# A minibinder on the sheet and loops of a bacterial glutathione peroxidase

The binder covered a stretch of β-strands on a bacterial glutathione peroxidase, together with a neighbouring arginine-rich loop and a patch of hydrophobic side chains. The starting design, 82 residues long, laid two helices across the strands and loop and reached the patch with its C-terminal tail.

Target sequence: MTDVLPDRLCVDPDSPFHDADVLAKGIGVRFKGEEKTNVEEYCVSEGWVRLAVGNRVDRRGKALTVKLQGPVEPYVKGE

Starting design: SKKNETGLSPRQLEDIIQEGAYIEEDLEDALRAAIASGASSTIIRIIRTGLNIIYNILEILVDNWIIALEENEGKKLKRKYF

This is the structural model for those sequences.
């Protein structure tokens, strides 16, 4: 009940959606029914993920990401 | 079976995806500004249409980029954080 995953979660420590305790559990993300790697951020209610693109950086020096829209399902790995 | 249908290398795909990501960000910024300034529903709809197009294009490119990585590096993209 209190163990539900957050609606939005980000790996960037500067994000207001960063949660180190949740990330430490080992979180995976399914997007459109398929597991996605290189996820930097997700939001279930808005239905999107942000994926890193190799080792590229954006115009602000953060990891370059692409936002994709669709159904998102986070889960705790190994459970 | 997995096949990179673009014929492009992983690096070439990354270059195109990077340009697409900039366009995506600019359109999202334009949408926020249009909403904040009270732009017409027609203008907002045009921007949202452009965003939907770029989301679809980027998804296709990213899928092919992952396949191209597997083809050229001989293994699947490793899981990272998350």
């Amino acid at each position: 009940m209190t163990d539900v995953l957050p609606d939005r979660l980000c790996v960037d420590p500067d994000s207001p959606f960063h949660d180190a305790d949740v990330l430490a559990k080992g979180i995976g993300v399914r997007f459109k029914g398929e597991e996605k790697t290189n996820v930097e951020e997700y939001c279930v209610s808005e239905g999107w993920v942000r994926l890193a693109v190799g080792n590229r950086v954006d115009r602000r020096g953060k990891a370059l990401t692409v936002k994709l829209q669709g159904p998102v399902e986070p889960y705790v790995k190994g459970e | 079976s997995k096949k990179n249908e673009t014929g492009l290398s992983p690096r070439q795909l990354e270059d195109i995806i990077q340009e697409g990501a900039y366009i995506e960000e600019d359109l999202e910024d334009a949408l926020r500004a249009a909403i904040a300034s009270g732009a017409s529903s027609t203008i907002i709809r045009i921007i949202r249409t452009g965003l939907n197009i770029i989301y679809n294009i980027l998804e296709i490119l990213v899928d092919n980029w992952i396949i191209a990585l597997e083809e050229n590096e001989g293994k699947k993209l490793k899981r990272k954080y998350f």

All structures and outcomes here were predicted by a model, and none was tested experimentally. Each design was made from the working design, the best so far, and compared with it.

## The target's basic residues and strands

E28R+E59D ranked worse than the starting design. On the binder's first helix, E28 had formed salt bridges with target R50 and K67, and arginine put a positive charge beside both. On the second helix, the shorter D59 kept the salt bridge to target K32 but lost glutamate's packing against K32 and L68. Either repulsion or reduced reach could have been responsible.

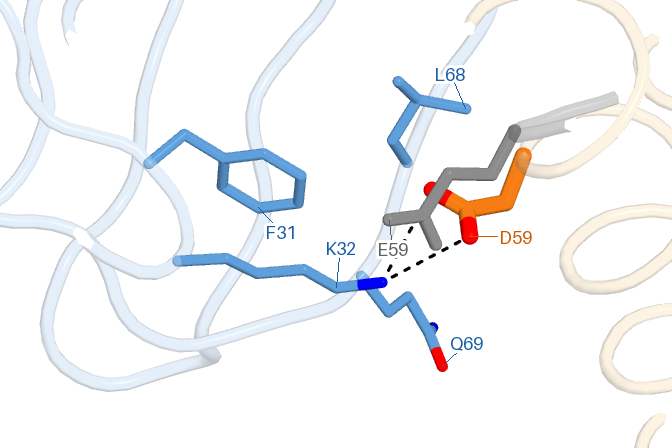
E59D near target F31, K32, L68 and Q69, with the old side chain in gray, the new one in orange and target residues in blue. These views use one predicted model apiece and draw its polar contacts as dashes; the text counts only contacts that most of the models share.

R11D+S37A+R79K left predicted binding about the same. Binder R11 had lain near target R56, and tail residue R79 near target K77. Both like-charge pairings disappeared: D11 made a backbone hydrogen bond to R56, and K79 still rested against target T37. Binder position 37 stayed outside the interface. Easing these repulsions brought no evident benefit, so the starting design was kept.

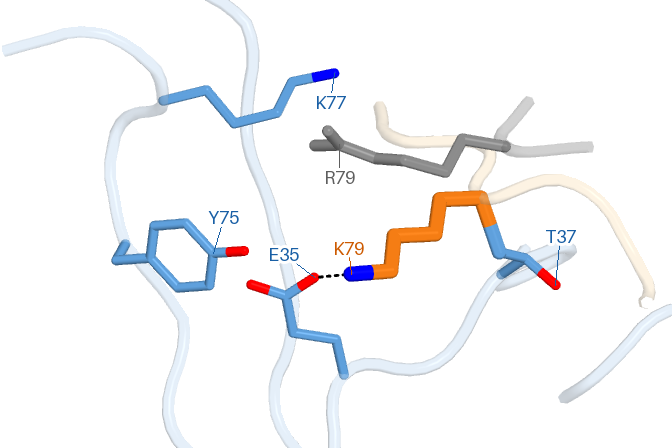
R79K beside target E35, T37, Y75 and K77.

D15Y+L58F+L77V made predicted binding far weaker. Binder D15 had held a salt bridge with target R56, which tyrosine only grazed. F58 and V77 kept their predecessors' contacts with target V66 and N38, respectively. The lost charge pair was the most visible explanation, although the substitutions were not tested separately.

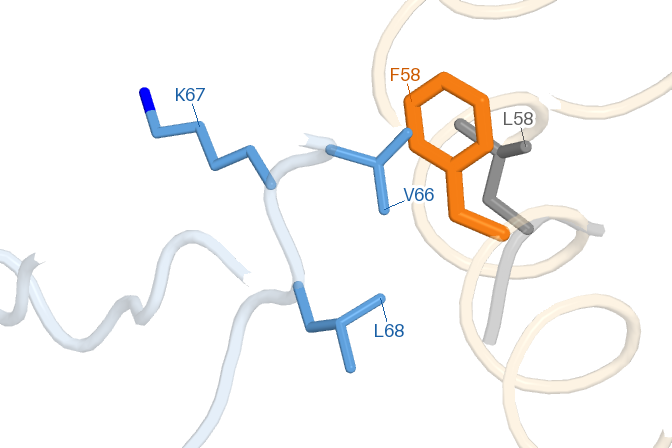
L58F with target V66, K67 and L68.

E24Y+Y55R+N64E was less likely to bind, by the model. Binder E24 had lain against target K67 and hydrogen-bonded to its backbone, whereas Y24 found no lasting partner. R55 contacted target K67 and hydrogen-bonded to Q69, where Y55 had simply packed. Binder position 64 remained out of contact, and E28 lost its salt bridges. The new hydrogen bond apparently did not offset the disturbance around K67.

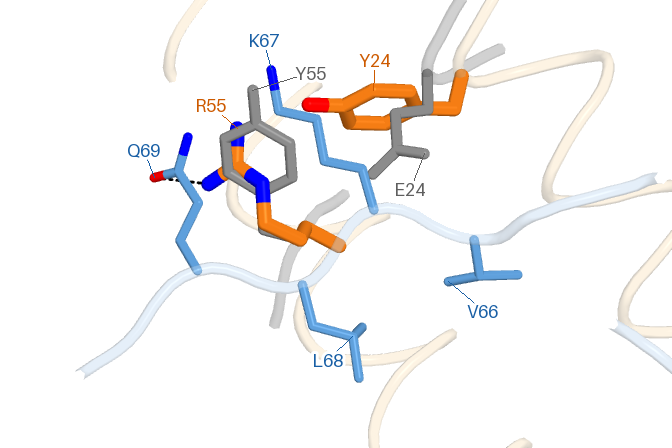
Y55R and E24Y along target V66, K67, L68 and Q69.

## The tail and the flanking charges

E28S+Y81M+F82I ranked better and became the working design. In the tail, Y81 had touched only target V11, while the flexible M81 also reached L23, V39 and E40. I82 covered less of the hydrophobic patch than F82, retaining target I27, V29, V39 and Y42 but losing a backbone hydrogen bond to K77. S28 gave up the salt bridges to target R50 and K67, and binder I17 and A21 settled against target V66. The contacts alone did not identify which substitution helped.

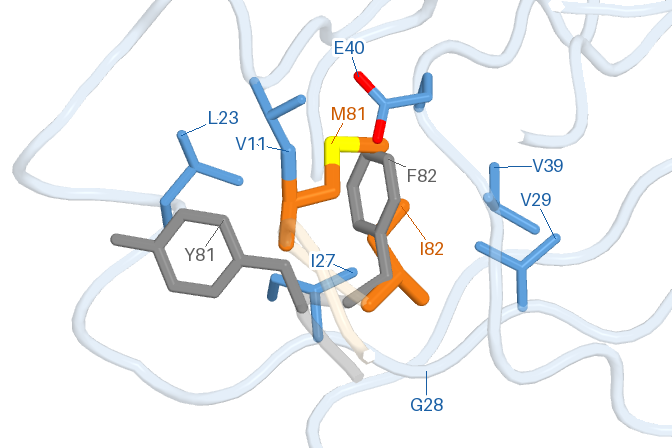
F82I and Y81M among target V11, L23, I27, V29, V39 and E40.

With Y55R+E59Q+M81D, predicted binding was far weaker. Binder R55 lost tyrosine's contacts with target K67 and Q69, and neutral Q59 lost the salt bridge to target K32. D81 paired with target K77 but abandoned the hydrophobic contacts of M81, as might be expected of a charged side chain that is costly to bury. Any of these losses could have mattered.

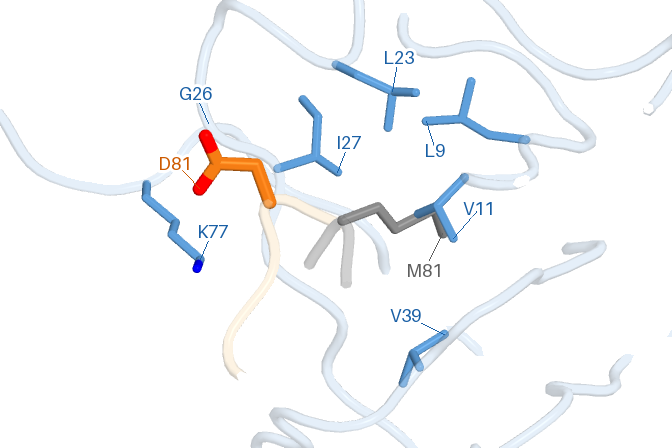
M81D with target L9, V11, L23, I27, V39 and K77.

M81Y+I82F ranked about level with the working design, which stayed in place. F82 regained its broad coverage of the patch and its backbone hydrogen bond to target K77, while Y81 reached just target V11 and L23. These reversions left E28S as the only difference from the start, suggesting that it had supplied the earlier gain and that either tail served. The contacts did not explain why giving up salt bridges should help.

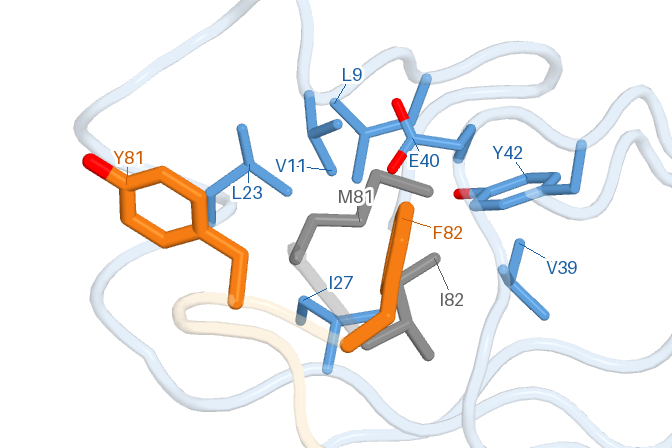
I82F and M81Y against target L9, V11, L23, I27, V39, E40 and Y42.

## The first helix and the arginine loop

For E25N+I66L, the model made binding far less likely. Binder E25 had bridged target R59 and R60, but uncharged asparagine held neither and merely brushed target R50. Binder position 66 had only marginal contact with target K36 before and after. That pointed to the lost acid as the likelier cause, though binder I17 and A21 also left target V66.

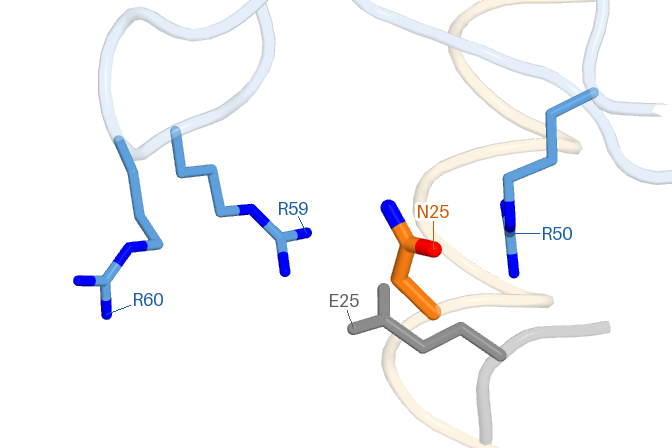
E25N near target R50, R59 and R60.

Q18E+Y22D ranked worse. Binder E18 turned a hydrogen bond with target R56 into a salt bridge and stayed against L64. The small D22 still touched target R59 but lost the tyrosine's contact with L64, and I17 and A21 again came away from target V66. Extra negative charge thus did not guarantee a gain at this basic loop, perhaps because nonpolar packing was sacrificed.

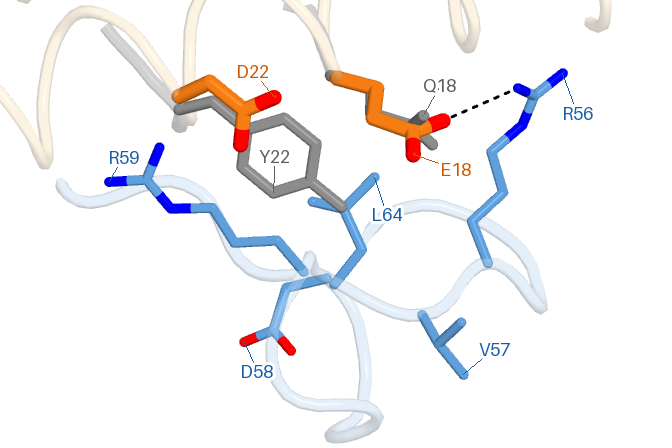
Q18E and Y22D beside target R56, V57, D58, R59 and L64.

## The tail along the target's loop and patch

Predicted binding was stronger with R79Y+I82M, which became the working design. Binder R79 had sat near the like-charged target K77. Y79 instead lay against target E35, T37 and K77 and hydrogen-bonded to E35, while binder L77 gained a backbone hydrogen bond to T37.

M82 only skimmed the patch. In this pose M81 filled it and made a backbone hydrogen bond with target I27, and binder K80 paired with the backbone of target T37 and the charge of E40. The gain may have come from this reseating of the tail, with neither substitution isolated as its cause.

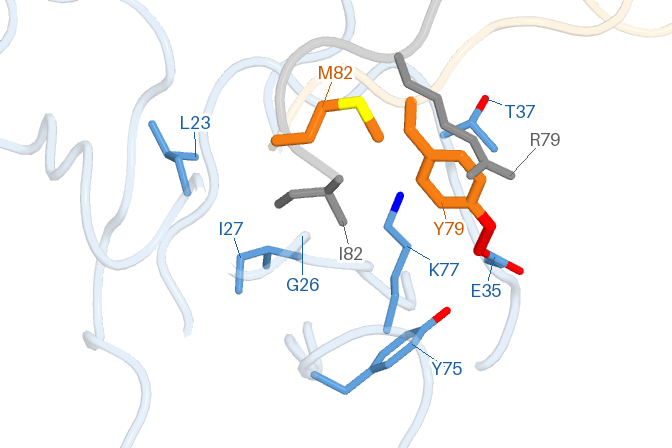
I82M and R79Y near target L23, I27, E35, T37 and K77, with the old binder laid onto the new pose.

## Both helices across the strands

E14R+L58K ranked far worse. Binder E14 had rested against target V53 and formed a salt bridge with R56, and L58 had covered target V66. The model could not place the new design reliably, so its contacts could not be read. A positive charge facing an arginine and another facing a valine were both plausible liabilities.

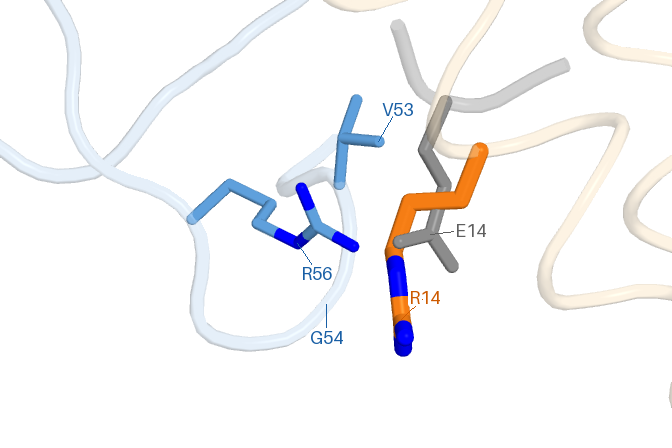
E14R with target V53, G54 and R56.

D15Y+E59F was far less likely to bind, by the model. Once more, binder Y15 scarcely reached target R56 and the salt bridge was gone. F59 lay against target K32 and L68 but could not pair with the lysine's charge. Both designs containing D15Y had fallen steeply, consistent with a need for the acid, though each carried other changes.

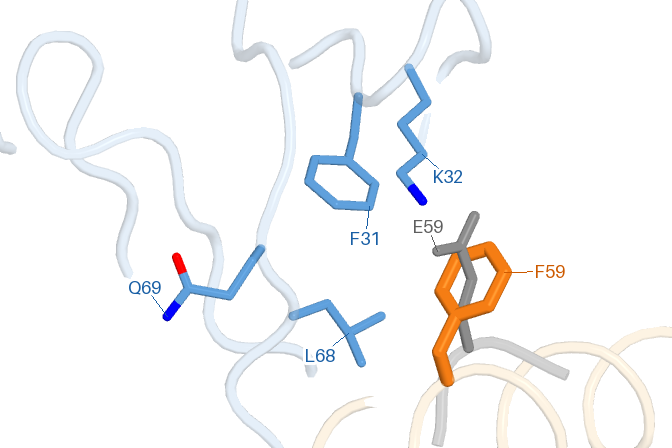
E59F beside target F31, K32, L68 and Q69.

A21Q+D26R+V62I gave far weaker predicted binding. Binder D26 had formed a salt bridge with target R59; R26 had no stable contact, and binder Y22 also let go of R59. Q21 still touched target V66, and I62 sat more firmly than valine against target L51 and V66. The charge reversal probably outweighed that packing, although the larger side chains might also have crowded V66.

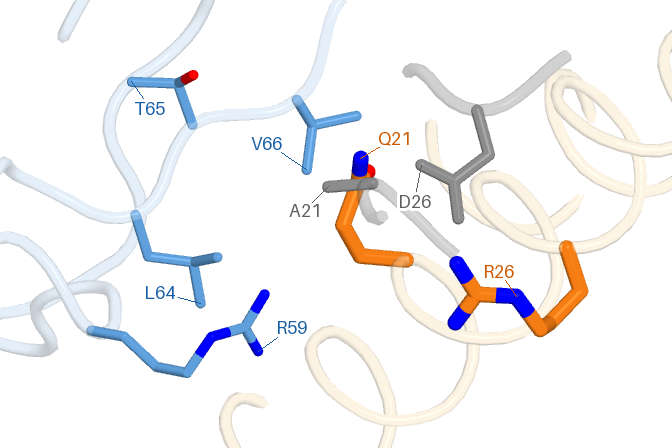
A21Q and D26R near target R59, L64, T65 and V66.

## The hydrophobic patch and the helix contacts

L58E+K80E+M81Y ranked worse. Binder E80 lost all of lysine's contacts, including the backbone pairing with target T37 and the salt bridge to E40, which a glutamate would tend to repel. Y81 touched only target V11 and L23 and lost the backbone bond to I27. E58 stayed against target V66, but placed a charge on a nonpolar surface. Loosening of the tail was the clearest structural change.

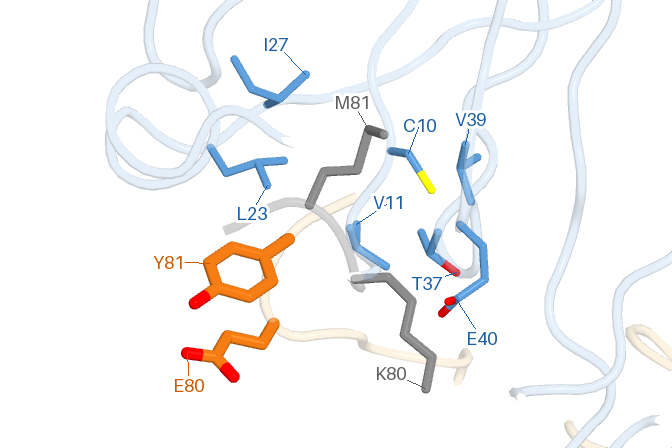
M81Y and K80E with target V11, L23, I27, T37, V39 and E40.

Binding became far less likely, by the model, with D26W+K80M. Binder W26 lost the salt bridge to target R59 and found nothing in its place. M80 gave up lysine's links to target T37 and E40 and entered the hydrophobic patch, taking the backbone bond to I27 that M81 had made. The patch was still occupied, so the missing charge pairs or the shifted tail were likelier causes.

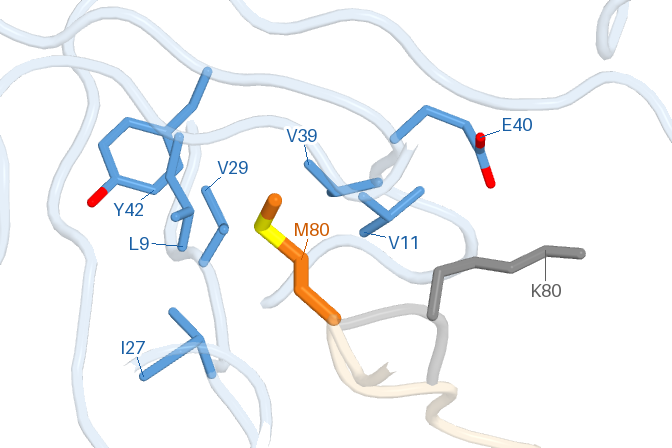
K80M among target L9, V11, I27, V29, V39, E40 and Y42.

E14M+E25V+M81F ranked far worse. Binder F81 kept methionine's contacts in the patch and added target V29 and E40. M14 preserved the packing against target V53 and R56 without the salt bridge, and V25 lost both target R59 and R60. Since the tail remained seated, the drop probably arose from removing the acids on the first helix.

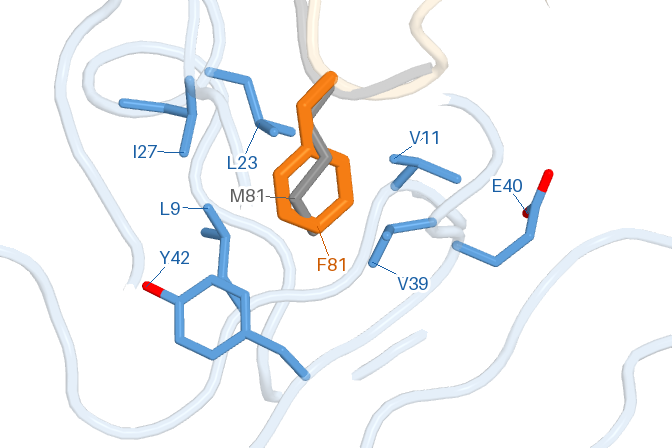
M81F against target L9, V11, L23, I27, V39, E40 and Y42.

Predicted binding was far weaker for I17T+E24L+E25Y. Binder T17 kept target V53 but lost V66, and L24 left target K67. Y25 lay against target D58 and L64 and hydrogen-bonded to the backbone of T65, in place of the salt bridges to R59 and R60. Every design that replaced E25 had fallen steeply, suggesting that its charge mattered, although it was never changed alone.

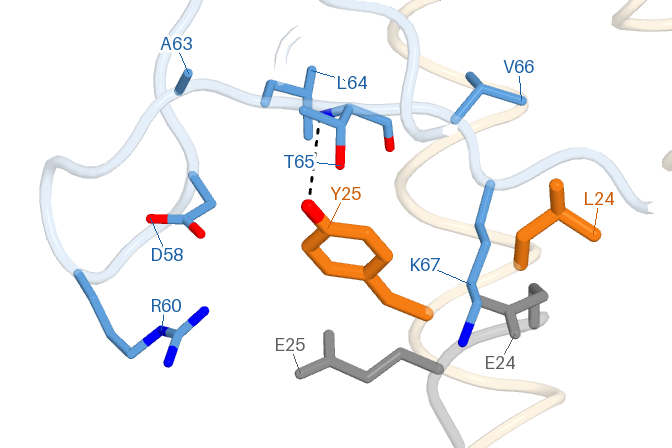
E25Y and E24L near target D58, R60, L64, T65, V66 and K67.

## The complex and the target's preferences

The best design overall carried E28S+R79Y+Y81M+F82M. It ranked far better than the start, and its interface was predicted with confidence.

Final design: SKKNETGLSPRQLEDIIQEGAYIEEDLSDALRAAIASGASSTIIRIIRTGLNIIYNILEILVDNWIIALEENEGKKLKYKMM

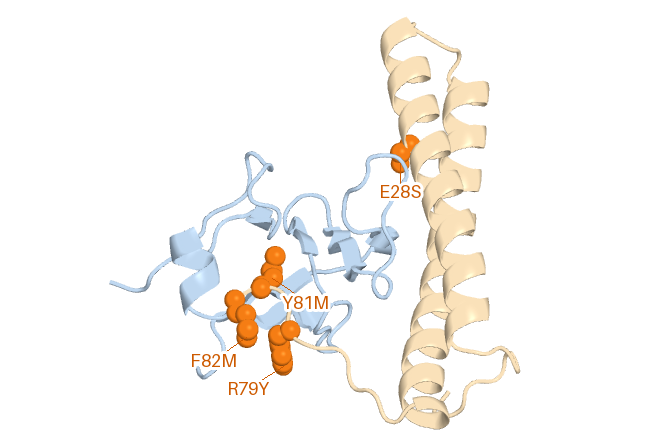
The whole final complex, with the target in pale blue, the binder in pale orange and the side chains that differ from the start as orange spheres.

The predictions favored acids facing the target's arginine loop: binder E14 and D15 against R56, E25 against R59 and R60, and D26 against R59. Every design that removed one ranked far worse, always alongside other substitutions. Position 28 differed, with serine apparently preferred to an acid.

Across the strands, the favored design kept nonpolar I17, A21 and L58 around target V66, with Y22 against target R59 and Y55 against K67 and Q69. Binder E24 lay along target K67, and E59 paired with target K32.

In the tail, the predictions favored Y79 beside target E35, K80 paired with target T37 and E40, and a large hydrophobic side chain in the patch around target V11, I27, V39 and Y42. Methionine at binder position 81 filled that role, and phenylalanine made similar contacts. The changes to avoid, on these predictions, were positive charges facing the target's basic residues, charges at binder positions 58 or 81, and trading the arginine loop's salt bridges for extra packing.